The target is a DUF4314 domain-containing protein from Streptomycetaceae, with the sequence: MEPEFSVGDRIKVVLCTDEHDPIPAGATGTVTHWNPHPLVRQLGIAWDAPHAHRRLMLTLVGDGDRVARL

The starting binder is a 124-residue nanobody: QVQLQESGGGLVQPGSSLRLSCAASGFTFDKYAMHWVRQAPGKGPEWVSSIMRGGYFTNYATSVKGRFSISRDNPSKTLYLQMNSLRPEDSAVYYCARSKSRNETRPVGDDYYRGQGTQVTVSS

In silico complex, binder last:
């Protein structure tokens, strides 16, 4: 079984639902952490410029965050 | 309204341990990353540690890694910081913090809520 994400995968934001300071659709980054547990599904990302200062994870269950693999 | 109340600080000798607690209310505690930030006199705020909403991911400033341990109890809406092998340079007011973003692994600037803090003083 191939994991849904691996460290080093490249991704693009489809939707970030953060209510305070969402990372915009189209922003890209590299996966640094993936927890596949069905009730967790959190993706850690080293963001590319201009978002490289951000330390925001995305939560792919419940929160509605979505990404596309590149 | 977000409310955070830190406790457990005190005056201790070098090498001692302390456990800080933070009681949280006014938000869905289990959906937010939580942090500890400290501030020594005459210095800016210094990030200490963060814990993600499920407790699976923790992170520490290099200066405290291996000595401090962050944890949370989501049912009781309580954040903890276990501080071991305390040093004089750990002396500061310690603040419990919630980033305004849910999934922030480290607070950015002053973009977070915090309590009034609890004083930790490490002195011989």
């Amino acid at each position: 079984m191939e994991p849904e994400f691996s460290v080093g995968d490249r991704i693009k934001v489809v939707l970030c639902t953060d209510e305070h300071d969402p990372i915009p659709a189209g922003a890209t980054g590299t996966v640094t952490h993936w927890n596949p547990h069905p009730l967790v599904r959190q993706l850690g990302i080293a963001w590319d410029a201009p978002h490289a200062h951000r330390r925001l994870m995305l939560t792919l269950v419940g929160d509605g965050d979505r990404v596309a693999r590149l | 309204q977000v409310q955070l109340q830190e406790s457990g600080g005190g005056l201790v000798q070098p090498g001692s341990s302390l456990r800080l607690s933070c009681a949280a209310s006014g938000f869905t505690f289990d959906k937010y990353a939580m942090h500890w930030v400290r501030q020594a006199p005459g210095k800016g705020p210094e990030w200490v540690s963060s814990i993600m909403r499920g407790g699976y991911f923790t992170n520490y400033a290099t200066s405290v890694k291996g000595r401090f341990s962050i944890s949370r109890d989501n049912p009781s809406k309580t954040l903890y910081l276990q501080m071991n092998s305390l040093r004089p340079e750990d002396s500061a007011v310690y603040y419990c913090a919630r980033s305004k973003s849910r999934n922030e692994t480290r607070p950015v600037g002053d973009d977070y809520y915090r309590g009034q803090g609890t004083q930790v003083t490490v002195s011989s």

Residues are numbered sequentially along each chain, not by an antibody scheme. The site consists mostly of target loops and includes an acidic stretch from T17 to D21 that contains H20, a segment from R54 to T59, and the nearby D63. The binder's CDR3 runs along these features, while its CDR2 meets target H33, V40, M57 and D63. All structures here are computed, and every gain, loss or lack of change is likewise a prediction rather than a measurement. Each mutant is made from and compared with the current lead, initially the starting design.

## Mutant 1: F57→N + S101→T

Binder F57 rests against target H33 and M57, and binder S101 hydrogen-bonds to target D18. With asparagine and threonine in their places, the design ranks far worse and is set aside. N57 still meets target H33 but loses M57, while T101 touches target D18, H20 and D21 without the hydrogen bond. Either loss could contribute.

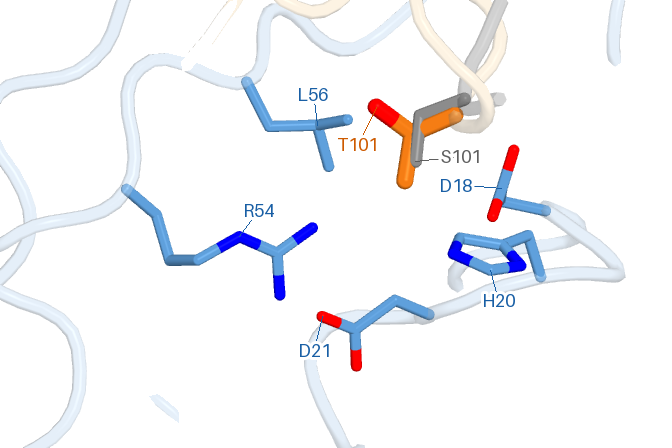
Binder S101→T, with the old side chain in gray, the new one in orange, and target residues including D18, H20 and D21 in blue. The close-ups each come from a single predicted structure, whose polar contacts are dashed; a bond that most other predictions lack is treated as absent in the text.

## Mutant 2: Y32→E + N103→I

Binder Y32, in CDR1, has no persistent target contact. Binder N103 hydrogen-bonds to target Q42, T59 and D63, and lies against M57, backbone bonded to backbone. The double mutant ranks far worse and cannot be placed reliably on the target. Isoleucine lacks asparagine's polar amide, a plausible cause, although the glutamate may also matter.

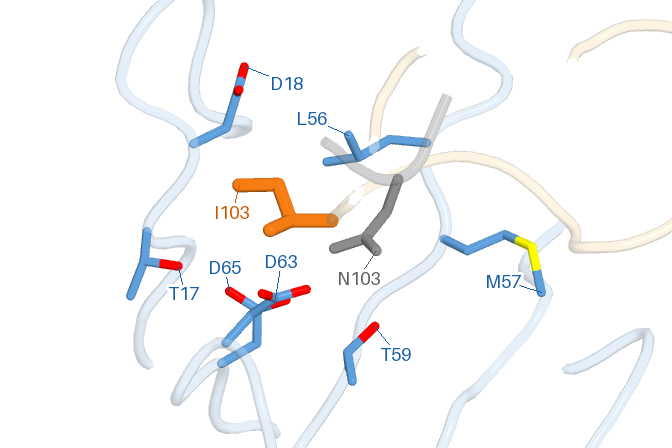
Binder N103→I among target residues including M57, T59 and D63.

## Mutant 3: S101→Q

Glutamine replaces the binder serine that bonds to target D18. This mutant ranks far worse than the current lead, and no dependable binding arrangement emerges. Since glutamine can also form hydrogen bonds, its extra length is the likelier problem.

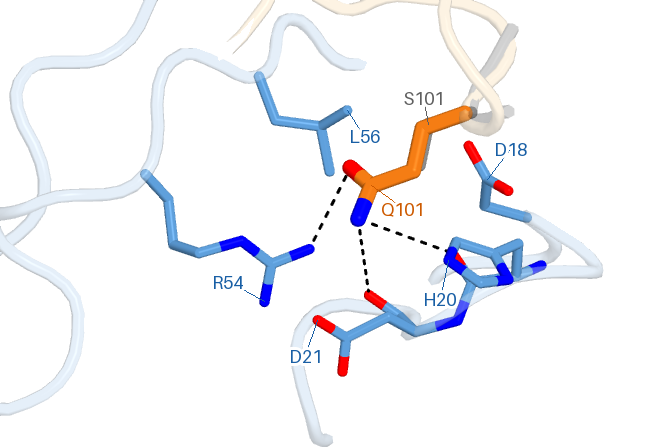
Binder S101→Q near target D18, H20, D21 and R54.

## Mutant 4: R106→W

Binder R106 lies against target R55, bringing like charges together. Substituting tryptophan makes the design rank far worse. W106 still contacts target R55, and binder E104 gains a hydrogen bond to the backbone of target L56. These contacts do not explain the decline, but they caution against assuming that an apparent repulsion is worth removing.

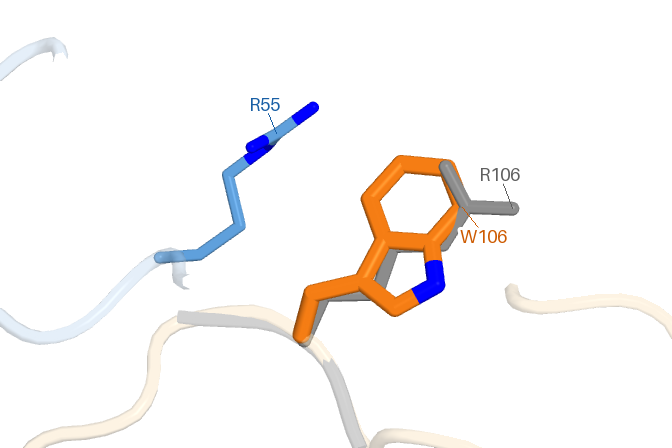
Binder R106→W beside target R55.

## Mutant 5: D111→L

Leucine takes the place of binder D111, which touches and hydrogen-bonds to target H20. The result ranks far worse, and its position on the target is uncertain. Leucine's side chain cannot bond to the histidine, which suggests that a polar partner matters here.

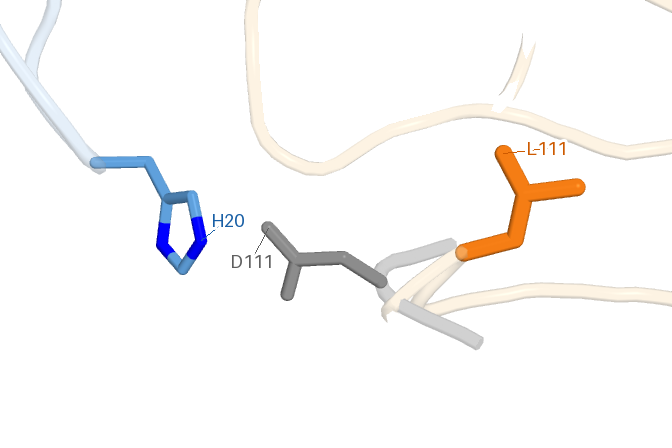
Binder D111→L near target H20, with the mutant overlaid on the earlier design's pose.

## Mutant 6: S101→T

The threonine edit now appears alone, adding a methyl group to the binder serine that bonds to target D18. It ranks worse. T101 again touches target D18, H20 and D21 without that bond, and binder N103 loses its bond to target Q42. Branching may keep the hydroxyl from pointing toward the aspartate. The steeper fall of mutant 1 implies that F57→N carries a cost of its own.

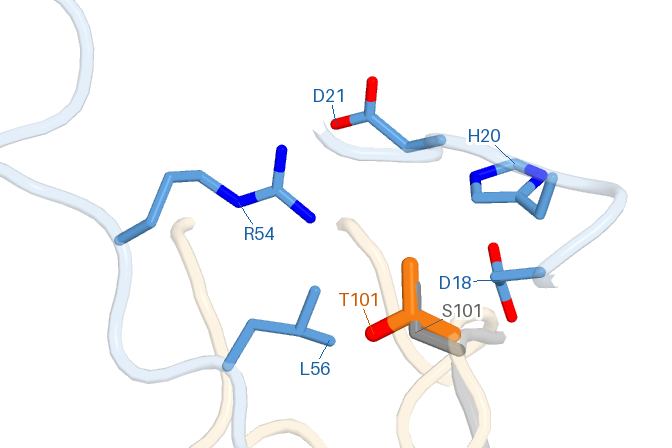
Binder S101→T with target D18, H20, D21, R54 and L56.

## Mutant 7: N103→R + T105→Y

Both edits enlarge binder residues that pair with the target backbone, N103 at M57 and T105 at R55. Both original residues also lie against target M57. The combination ranks far worse and yields no trustworthy model of the complex. Bulky side chains may prevent the backbones from approaching, though this mutant cannot apportion the effect.

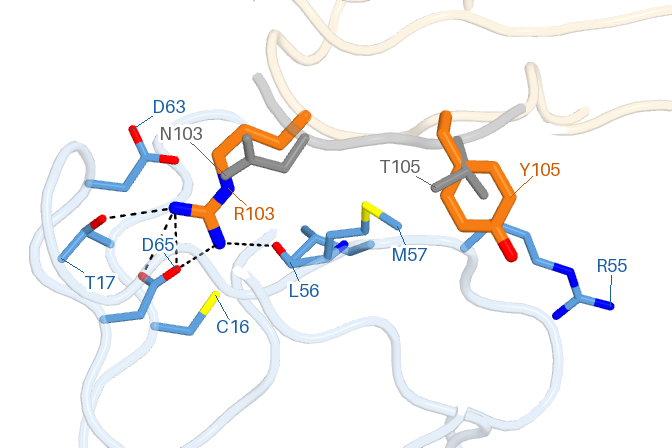
Binder N103→R + T105→Y around target R55, L56, M57 and D63.

## Mutant 8: Y32→L

Leucine replaces binder Y32, which makes no lasting contact with the target. The mutant ranks worse. L32 makes none either, but in the binder's CDR3, S101 gains a hydrogen bond to target R54, E104 gains one to the target L56 backbone, and N103 loses its bond to target Q42. The effect seems indirect, and the contacts give no clear cause.

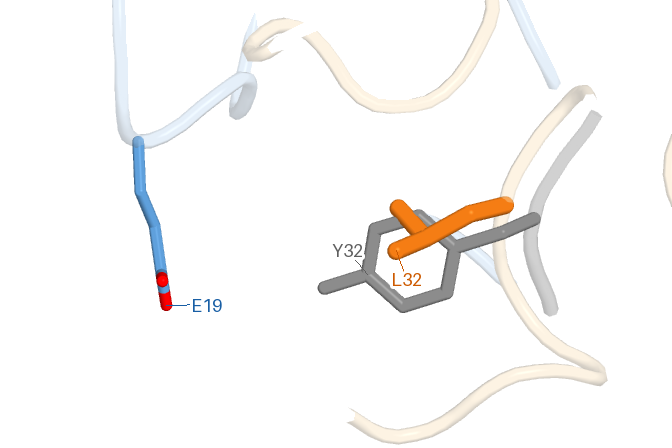
Binder Y32→L shown with target E19.

## Mutant 9: R53→N + F57→T

In CDR2, binder R53 forms a salt bridge with target D63, and binder F57 covers target H33 and M57. Shortening both gives a design that ranks worse. N53 hydrogen-bonds to target Q42, while T57 only grazes target H33. Binder R102 also loses its links to target T17 and D63, and binder N103 its bond to Q42. The new bond probably cannot make up for the lost charge pairing and aromatic surface.

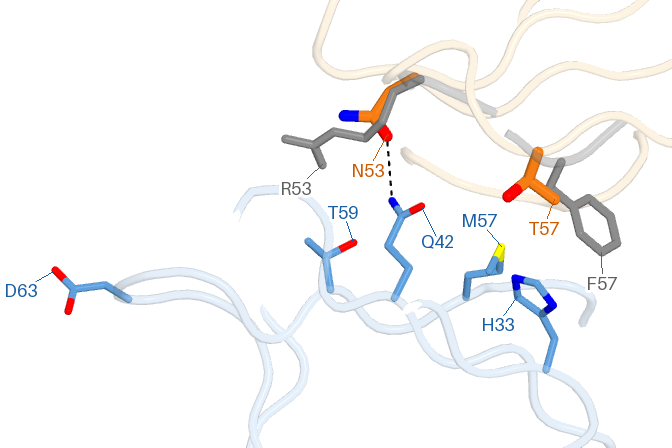
Binder R53→N + F57→T with target H33, Q42, M57 and D63.

## Mutant 10: N103→R

Arginine alone replaces binder N103, the partner of target Q42, M57, T59 and D63. Against the current lead it ranks far worse, with no reliable placement. This edit is therefore damaging even without T105→Y. Although target D63 offers an opposite charge, the space apparently suits a short amide better than a long cation.

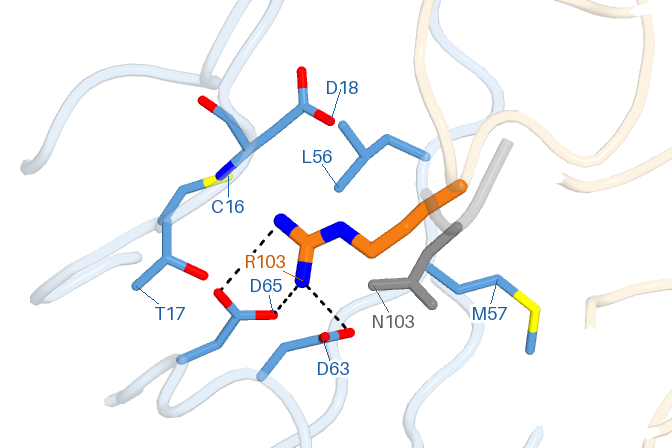
Binder N103→R near target D18, M57, D63 and D65.

## Mutant 11: T105→V + D111→E

Binder T105 bonds to the target R55 backbone and touches M57, while binder D111 bonds to target H20. With valine and glutamate, the design ranks about the same, so the current lead stays. V105 keeps the backbone pairing and contacts target R55 and M57, and E111 still bonds to target H20. Unless the edits offset each other, the threonine hydroxyl appears dispensable and position 111 accepts a longer polar group.

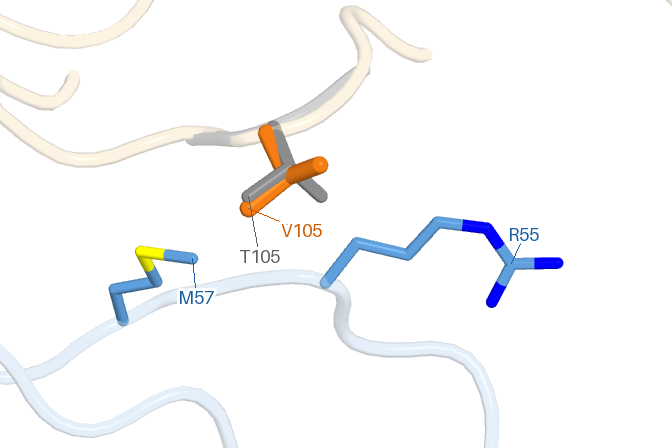
Binder T105→V beside target R55 and M57.

## Mutant 12: Y32→P

Proline replaces binder Y32, the CDR1 residue without a stable target contact. This mutant ranks better and becomes the current lead. P32 also has no stable contact, but binder R53 now meets target V40 and binder Y56 meets target H37. Because leucine here ranks worse, simply removing tyrosine is an unlikely explanation, and proline may instead restrain the backbone in a way that positions neighboring loops. Binder E104 gains the bond to target L56 and binder N103 loses the one to target Q42, but both shifts also occur in mutants that rank worse.

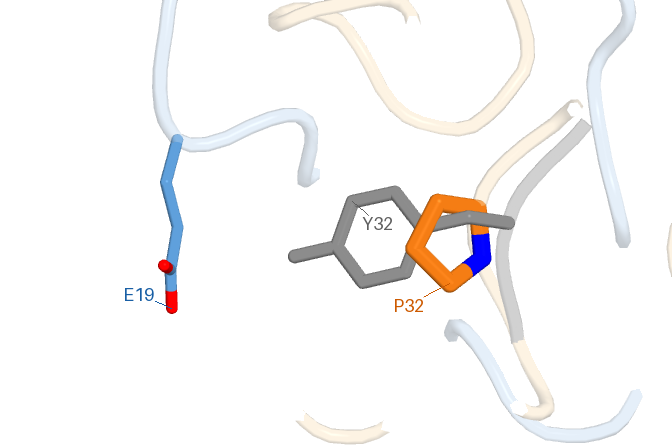
Binder Y32→P shown with target E19.

## Mutant 13: F57→W + D111→N

In the lead carrying P32, binder F57 lies on target H33 and M57, and binder D111 bonds to target H20 while close to the similarly charged D21. The pair of edits ranks better, and both join P32 in the current lead. W57 and N111 retain the contacts with target H33, M57 and H20. Binder R102 now nestles against target D63, while binder E104 loses its bond to target L56. A broader ring may improve packing and a neutral amide may ease repulsion, but neither edit is tested alone.

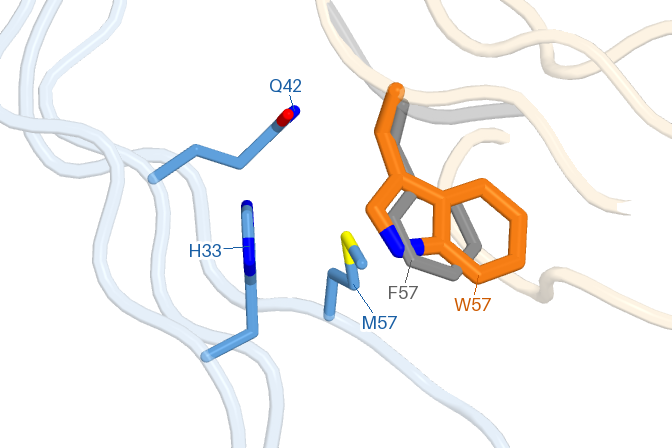
Binder F57→W with target H33, Q42 and M57.

## Mutant 14: S101→N + N103→Y

These edits enlarge binder S101, bonded to target D18, and binder N103, bonded to target M57, T59 and D63. The mutant ranks far worse, leaving the binding geometry unresolved. Crowding would fit the earlier results at both positions, although their shares cannot be separated here.

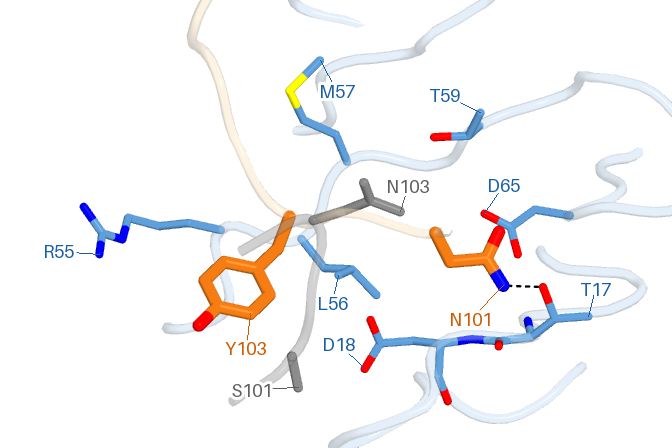
Binder S101→N + N103→Y near target D18, L56, M57 and T59.

## Mutant 15: R53→I

Binder R53 now lies along target V40 and T59 as well as pairing with D63. With isoleucine there, the design ranks worse. I53 only brushes target V40 and Q42, and binder R102 loses its bond to target T17 and its close fit against D63. Binder Y56 gains contact with target N35 and a hydrogen bond to H37, apparently too little to replace arginine's reach and charge.

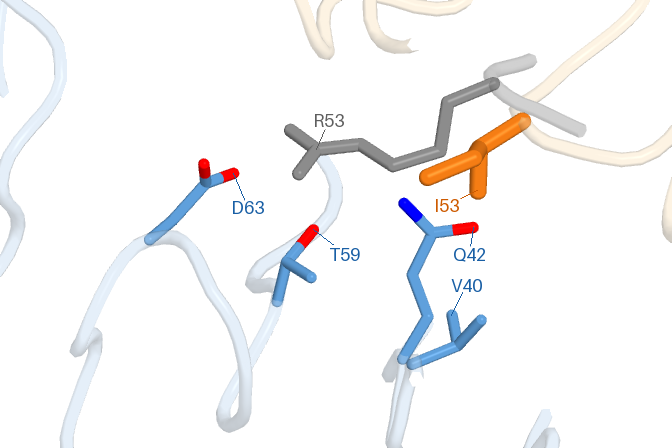
Binder R53→I with target V40, Q42, T59 and D63.

## Mutant 16: Y56→F

This edit removes the hydroxyl from binder Y56, which sits against target H37 and V40. The ranking is essentially unchanged, and the current lead keeps tyrosine. F56 preserves both contacts and adds target L39, suggesting that the ring does most of the work on this largely nonpolar patch.

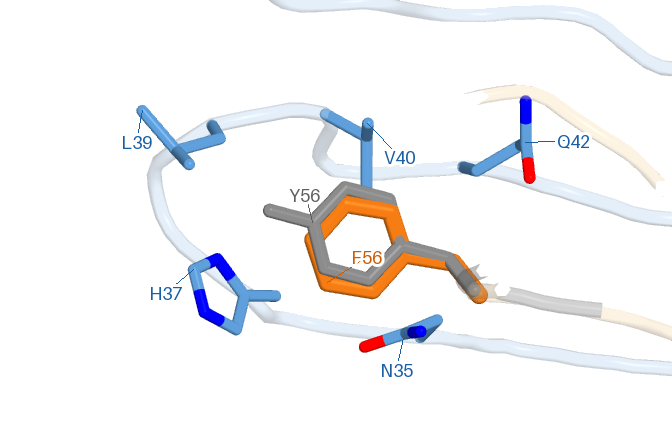
Binder Y56→F beside target H37, L39 and V40.

## Mutant 17: R53→Y

Tyrosine replaces binder R53, which spans target V40, T59 and D63. The resulting design ranks far worse. Y53 makes only glancing contact with target L39 and Q42, while binder R102 and R106 lose their packing against target D63 and R55, respectively. Every replacement at position 53 forfeits the salt bridge, and a rigid ring may additionally disturb CDR3.

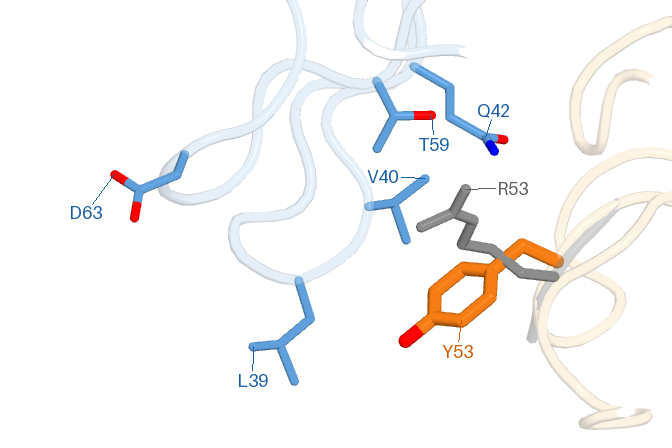
Binder R53→Y with target L39, V40, Q42 and D63.

## Mutant 18: W57→N

Binder W57, which covers target H33 and M57, becomes asparagine. This change ranks far worse. N57 has no sustained target contact, and binder R53 loses touch with target V40. In agreement with mutant 1, a small polar side chain seems unable to cover the histidine and methionine as an aromatic ring does.

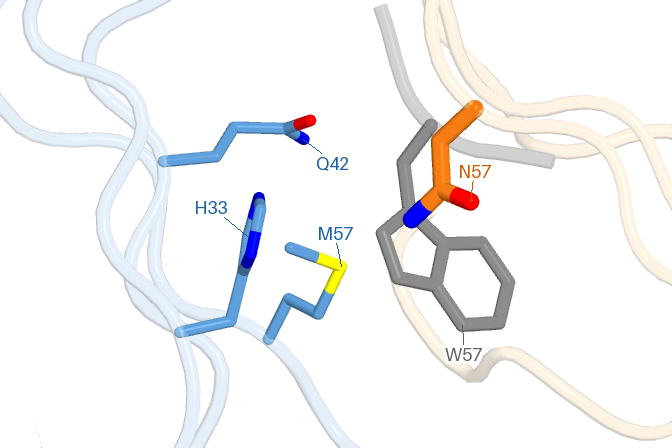
Binder W57→N with target H33, Q42 and M57.

## Mutant 19: N103→S + R106→Y

Serine replaces binder N103, bonded to target M57, T59 and D63, and tyrosine replaces binder R106, next to target R55. Together they rank far worse, with no well-defined complex, and neither is kept. Serine may be too short for asparagine's bonds, but the earlier aromatic edit at 106 also ranks far worse, so either edit could be responsible.

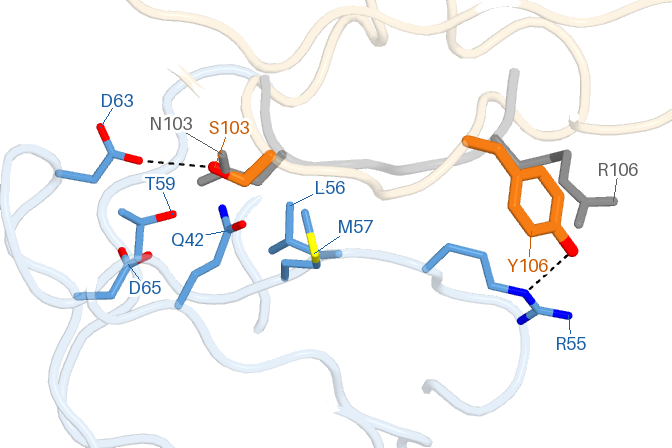
Binder N103→S + R106→Y near target R55, M57, T59 and D63.

## The resulting design and the target's preferences

The best design overall is mutant 13, which carries Y32→P + F57→W + D111→N. It ranks far better than the start, and its interface is predicted with confidence.

Its sequence is: QVQLQESGGGLVQPGSSLRLSCAASGFTFDKPAMHWVRQAPGKGPEWVSSIMRGGYWTNYATSVKGRFSISRDNPSKTLYLQMNSLRPEDSAVYYCARSKSRNETRPVGDNYYRGQGTQVTVSS

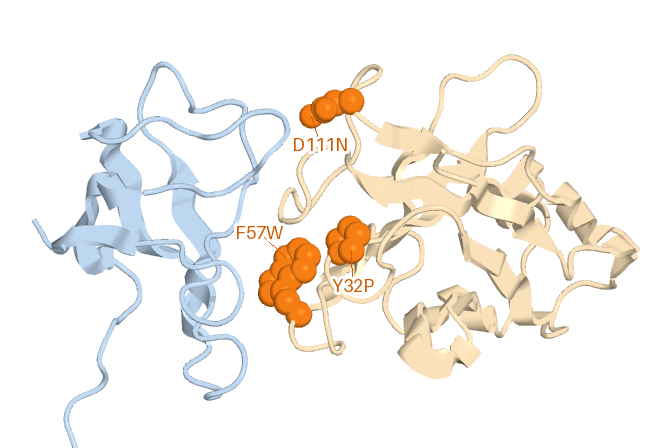
The whole complex, with the target in pale blue, the binder in pale orange, and the side chains from Y32→P + F57→W + D111→N as orange spheres.

The predictions favor a CDR3 that pairs its backbone with target R55 and M57 and sets compact polar side chains against the acidic loops. Binder S101 serves target D18, and binder N103 serves target T59 and D63. Every mutant altering either ranks worse, so added bulk is best avoided there. Binder position 111 appears to need a hydrogen-bonding partner for target H20, such as asparagine, aspartate or glutamate, rather than leucine. Position 105 seems to accept valine as well as threonine, whereas R106 is favored over tryptophan despite the neighboring positive charge. Binder R102 and E104 form salt bridges with target D63 and R54 in the final model, though neither is tested by an edit.

In the binder's CDR2, the predictions favor arginine at 53 to reach target D63, tyrosine or phenylalanine at 56 against target H37 and V40, and a large aromatic rather than a small polar residue at 57 over target H33 and M57. They also favor proline at binder position 32, which probably helps by shaping the loops that make these contacts.